Client: How does a binder grip a helical surface where aromatic rings sit among asparagines and acidic side chains? Covering the rings risks burying polar groups without partners. The target is a tetratricopeptide repeat-containing protein from Filimonas.

Its sequence is: MKNTARFQHAFEAANDNNNHEAAIELYNLEIINDPNNYVAWNNRGISRVQLGIEQENRDLILDGISDFRKALEIADKNSIKGHDNAEANLEWANKILTDFD

The starting design, a 92-residue minibinder, is: MDEEELKEEIRELIERLRQLRRELRKAKDLEEKEEIARQMLRIAEIAKEKMEELDDDDDEELEEEYYSIMNSVKNQIKQFKEEQKRSFPSSD

Backbone model:
């Protein structure tokens, strides 16, 4: 099963079950399998920031910001349309970080 | 329906979601934001239904863009609803 099964499981963990820890683990495996998959980086960033908010853990928010920046780097290098998603998510995460401080 | 036509419809819905995400970020008025968010949810639901109709797993680019935008849209709407709770707690 290609990307559909893996991303569907991670998507459901995060969005249906509010289980960002499980989603992060699944995205970790995807990034190991293909470090150039900008979607995996973007989606892990979302779950990391959400988990950071829930746990009041600033380091997780910073990890999510790093994930979004990596997704942007990959998308820019390959001229991928998904660029807008990572930019919007990075802007969101920076706001969360500012409110933390 | 022709499979290529269905994929193109999904691509159009993805592009509309990107546009609505930009509009939501620029919107200043709570009522305007609520209307945009409702439209995003409707478009996202249509896109989901069309992806479920698509019985072809071979278009990795479409799937990657779909899951990227859908996850981002759901997160943006969740964030918006949390902001409303903090600013205007329910009085029901």
């Amino acid at each position: 099963m290609k990307n559909t099964a893996r991303f569907q499981h991670a998507f459901e963990a995060a969005n249906d079950n509010n289980n960002h820890e499980a989603a992060i683990e699944l995205y970790n495996l995807e990034i190991i399998n293909d470090p150039n998959n900008y979607v995996a980086w973007n989606n892990r960033g979302i779950s990391r920031v959400q988990l950071g908010i829930e746990q009041e853990n600033r380091d997780l928010i910073l990890d999510g910001i790093s994930d979004f920046r990596k997704a942007l780097e990959i998308a820019d290098k390959n001229s991928i349309k998904g660029h807008d998603n990572a930019e919007a998510n990075l802007e969101w995460a920076n706001k969360i970080l500012t409110d933390f401080d | 329906m022709d499979e290529e036509e269905l994929k193109e419809e999904i691509r159009e819905l993805i592009e509309r979601l990107r546009q609505l995400r930009r509009e939501l970020r620029k919107a200043k008025d709570l009522e305007e934001k609520e209307e945009i968010a409702r439209q995003m949810l409707r478009i996202a639901e249509i896109a989901k239904e069309k992806m479920e109709e698509l019985d072809d797993d071979d278009d990795e680019e479409l799937e990657e863009e779909y899951y990227s935008i859908m996850n981002s849209v759901k997160n943006q709407i969740k964030q918006f609803k949390e902001e409303q709770k903090r600013s205007f707690p329910s009085s029901d």

Consultant: Every structure and effect on binding here comes from computation, not experiment. The binder's third helix runs across target F7, F11, V39, I46 and W92 and hydrogen bonds to nearby asparagines. Its first helix offers arginines to target D84 and E91. Each step is compared with the working design, the best so far.

Client: What does E64N do in the binder's third helix?

Consultant: It ranks worse. The glutamate hydrogen bonds to target N3 and rests against V39. Losing that bond may matter, but the variant cannot be placed reliably, so the cause is uncertain.

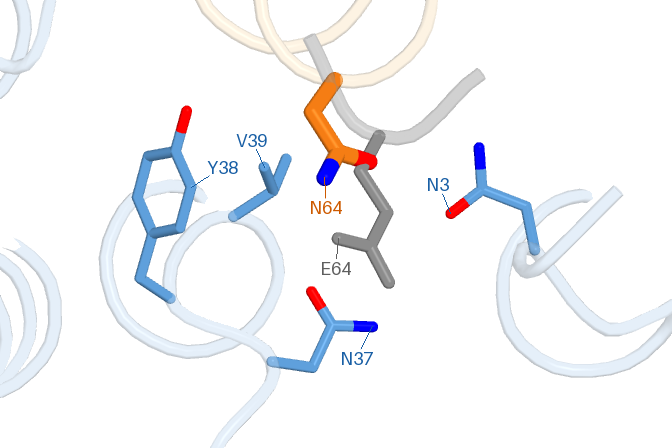
E64N, with the old side chain gray, the new one orange, and target N3, N37, Y38 and V39 blue. Dashes in these pictures mark polar contacts in a single prediction; some don't hold up in repeat predictions, and the text doesn't count them.

Client: And I69R, further along that helix?

Consultant: Predicted affinity is lower. Isoleucine only grazes target N85. A long, charged arginine may fit poorly there, though there is no dependable model of this complex to show it.

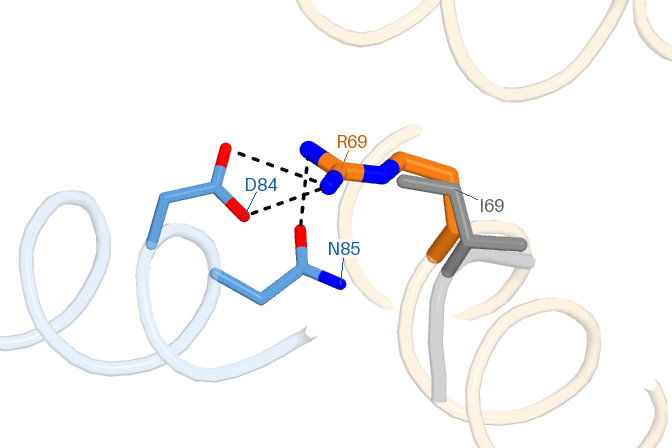
I69R beside target D84 and N85.

Client: What about E60A with E65Q, both in the third helix?

Consultant: The pair ranks worse. Binder E60 and E65 make marginal contact with target N3 and Y38, respectively. Both mutations remove negative charge, but the variant's placement is uncertain and neither can be blamed individually.

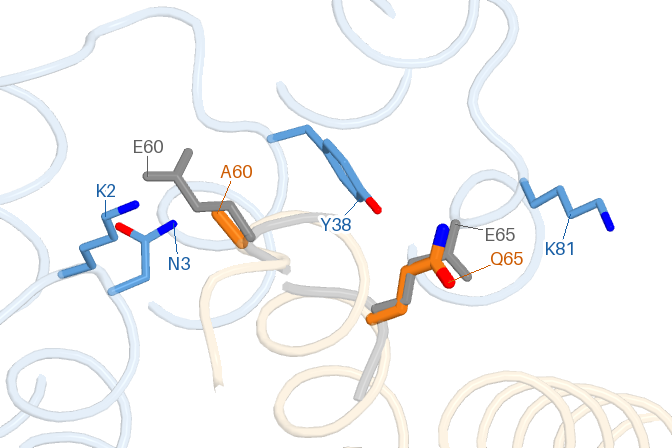
E60A and E65Q laid onto the earlier design's pose, with target K2, N3, Y38 and K81.

Client: Suppose R25H in the first helix accompanies E60R.

Consultant: The ranking is about the same, so the starting design stays. Histidine gives up the arginine's salt bridge to target E91 and its contact with A88, while position 60 brushes target N3 with either charge. Binder Q79 also loses its hydrogen bond to target W92. These contacts may be dispensable, or the mutations may offset each other.

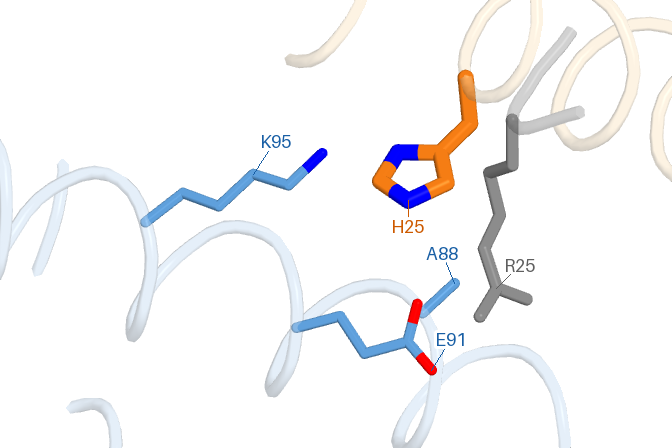
R25H with target A88, E91 and K95.

Client: How does I69T fare?

Consultant: It ranks better and becomes the working design. Threonine keeps isoleucine's branched shape but is smaller and carries a hydroxyl, turning a glancing contact with target N85 into a hydrogen bond. That plausibly explains the gain. Elsewhere, binder S68 settles against target Y38, and binder E64 loses its bond to target N3.

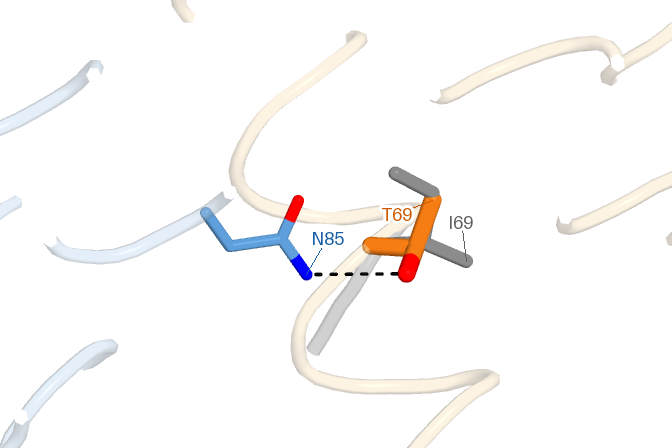
I69T next to target N85.

Client: What happens with R25V?

Consultant: Predicted affinity is essentially unchanged, and arginine stays. The short valine makes no lasting contact, giving up target A88 and the salt bridge to E91. As with histidine, this suggests the bridge contributes little, as is common for charge pairs exposed to water.

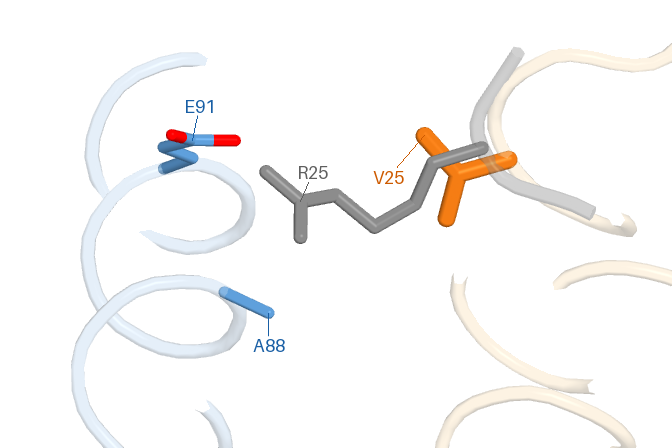
R25V with target A88 and E91.

Client: And E64N together with S72T in the third helix?

Consultant: Predicted affinity is higher, and both are carried forward. Binder N64 lies against target Y38 and V39, where glutamate meets F7 and V39. Binder T72 keeps serine's hydrogen bond to target N89 and adds packing there, perhaps through its methyl group, but drops the bond to N42. Binder R21 trades its bond to target N89 for a salt bridge with D84, and binder E63 loses its bond to target T4. E64N alone ranks worse in the starting design, but the background now differs, so the credit belongs to the pair.

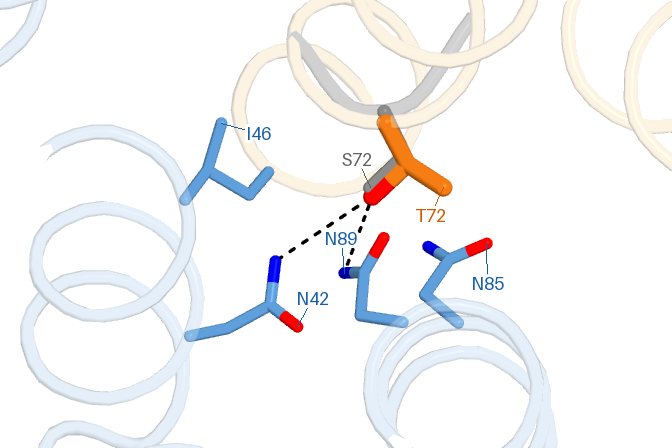
S72T among target N42, I46, N85 and N89.

Client: What does T69D do?

Consultant: It ranks far worse, so threonine stays. Aspartate still hydrogen bonds to target N85, but binder R21 and R22 both lose their salt bridges to target D84. The new negative charge may repel D84 or draw those arginines away. Keeping a hydrogen bond is no guarantee when the charge changes.

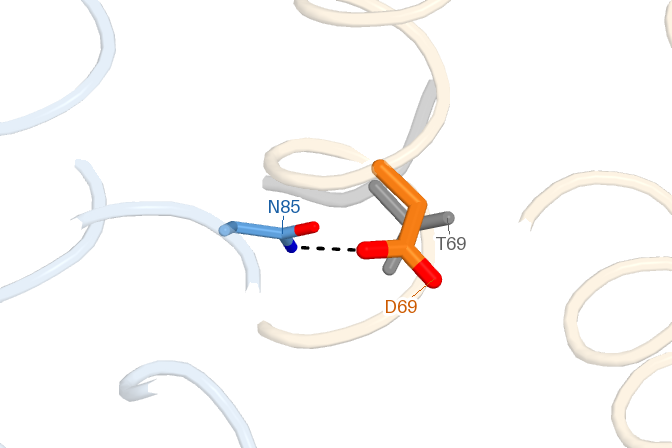
T69D beside target N85.

Client: How about K74L, also in the third helix?

Consultant: This step ranks better and is kept. Lysine and leucine both contact target F11 and N15, so the partners don't change. Leucine probably offers the phenylalanine ring a better nonpolar surface, without bringing a charge into the interface.

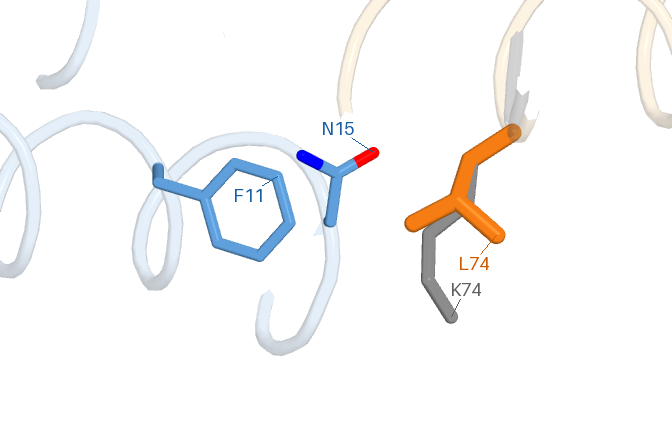
K74L with target F11 and N15.

Client: And E63I, earlier in that helix?

Consultant: Predicted affinity is higher, and isoleucine joins the working design. The glutamate has no consistent partner at this stage, whereas isoleucine leans on target F7. Binder Y67 also gains a hydrogen bond to target Q8. Replacing an idle charge with a hydrophobic side chain seems to suit this patch.

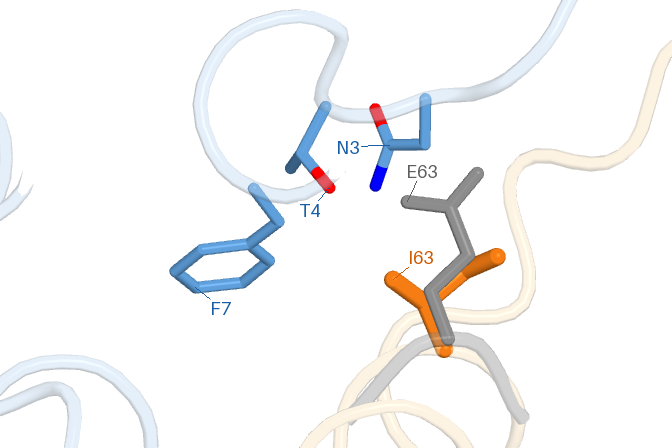
E63I near target N3, T4 and F7.

Client: What comes of D56H, in the loop before the third helix, plus N64F?

Consultant: Predicted affinity is far lower, and neither is kept. Histidine loses aspartate's faint contact with target M1. Phenylalanine sits against target N37 and V39, where asparagine meets Y38 and V39. The ring may be too bulky, or the loop may need its aspartate; this step cannot separate the two.

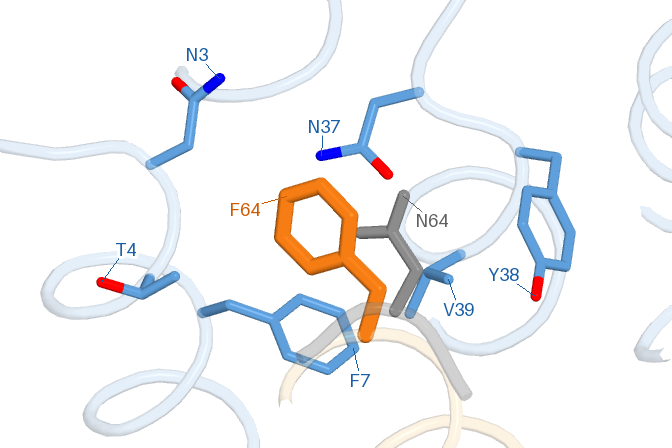
N64F with target F7, N37, Y38 and V39.

Client: What about Y67L, in the middle of the third helix?

Consultant: It ranks far worse, and tyrosine stays. Tyrosine spans target F7, Q8 and F11, hydrogen bonds to Q8, and bonds through its backbone to N43. Leucine retains only F7. Binder I63 and L74 also lose contacts, and gains at binder R21 and S68 do not compensate. The broad ring and its hydroxyl appear to anchor this region.

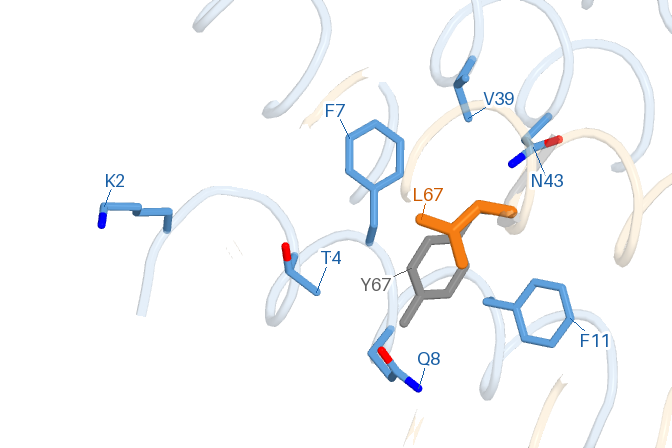
Y67L with target F7, Q8, F11 and N43.

Client: How does R21Y in the first helix compare?

Consultant: It ranks about level, so the working design stands. Tyrosine replaces the salt bridge to target D84 with hydrogen bonds to N85 and contact with A88. Other contacts appear elsewhere, while binder R18 also loses its bridge to target D84. The gains and losses apparently cancel.

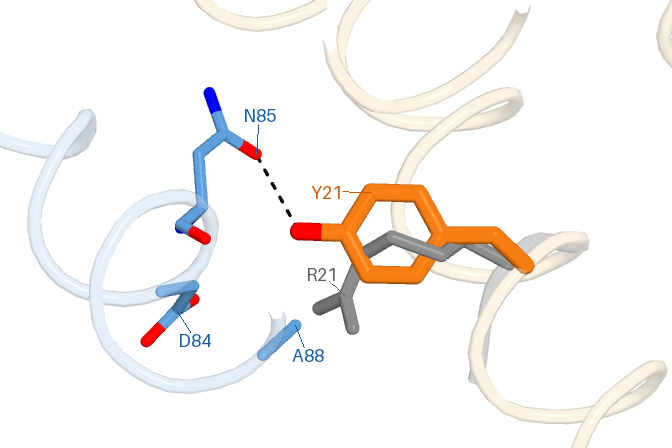
R21Y beside target D84, N85 and A88.

Client: And M70I, back in the third helix?

Consultant: Predicted affinity is lower, so methionine remains. Both side chains touch target F11, but with isoleucine, binder L74 loses contact with target N15. Flexible methionine may mold to the ring better than a side chain branched close to the backbone.

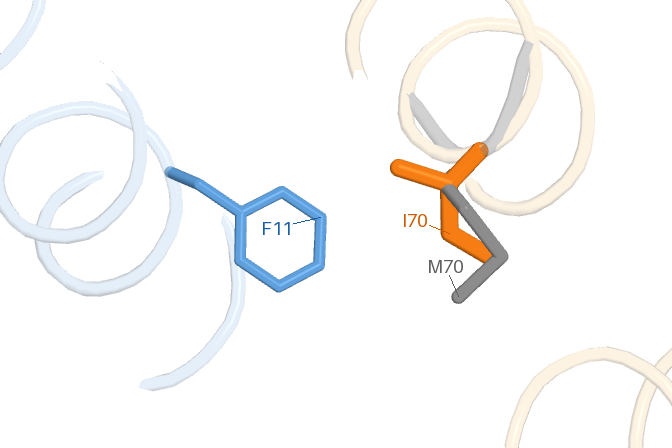
M70I against target F11.

Client: What does E52D do in the second helix?

Consultant: The ranking hardly moves, and the mutation is not kept. A slight contact with target K2 becomes a hydrogen bond from the binder's backbone, while binder Y67 loses its bond to target Q8. That may be an even trade.

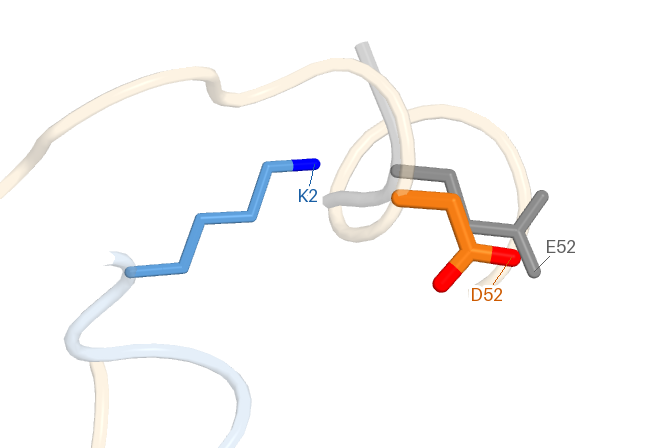
E52D near target K2.

Client: What about A47L in the second helix with Q79V in the third?

Consultant: Together they rank better, and both are kept. Valine gives up glutamine's hydrogen bond to target W92 but stays against the ring, which may suit a nonpolar neighbor. Position 47 has no persistent target contact before or after, so any effect is probably indirect. In the binder's loop, L54 now meets target T4, and D56 contacts target K2 and bonds to the backbone of N3. Neither mutation can be credited alone.

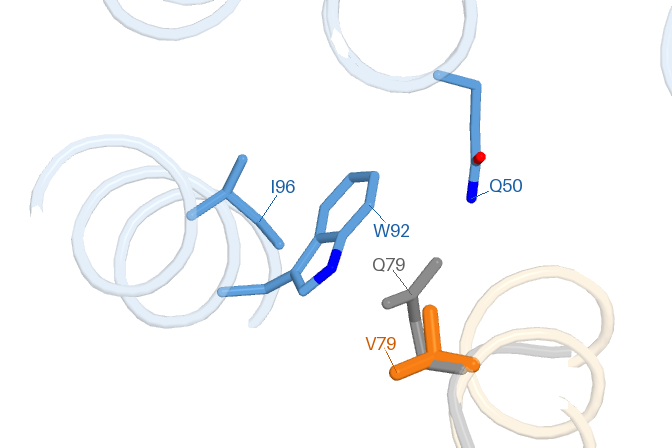
Q79V with target Q50, W92 and I96.

Client: Which design is best overall?

Consultant: This working design, which ranks far better than the start and has a confidently predicted interface. It carries A47L, E63I, E64N, I69T, S72T, K74L and Q79V.

Its sequence is: MDEEELKEEIRELIERLRQLRRELRKAKDLEEKEEIARQMLRIAEILKEKMEELDDDDDEELINEYYSTMNTVLNQIKVFKEEQKRSFPSSD

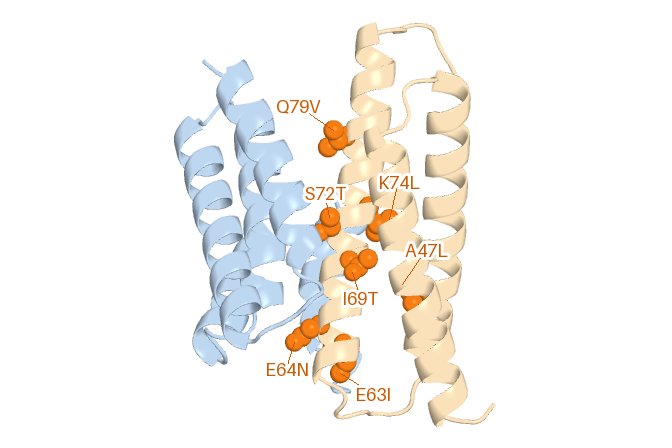
The final complex, with the target pale blue, the binder pale orange, and side chains that differ from the start as orange spheres.

Client: So what does this target want from a binder?

Consultant: The predictions favor a helix that covers the target's rings and gives its amides neutral hydrogen-bonding partners. Around target F7 and F11, that means tyrosine at binder position 67, flexible methionine at 70 and leucine at 74. Isoleucine is favored at 63, though the final model places it against target N3 and T4 rather than F7.

Facing target N85, they favor small, uncharged threonine at 69. Binder N64 with T72, and L47 with V79, are supported only as pairs. Binder N71 and N75 hydrogen bond to target N15, N43 and Q50 in the model, but no step tests them. The arginines at binder positions 21 and 25 appear replaceable.

The predictions argue against arginine or aspartate at 69, leucine at 67, isoleucine at 70, and phenylalanine at 64 combined with histidine at 56. Even beside a target ring, they favor a side chain of the right shape over one that is merely hydrophobic.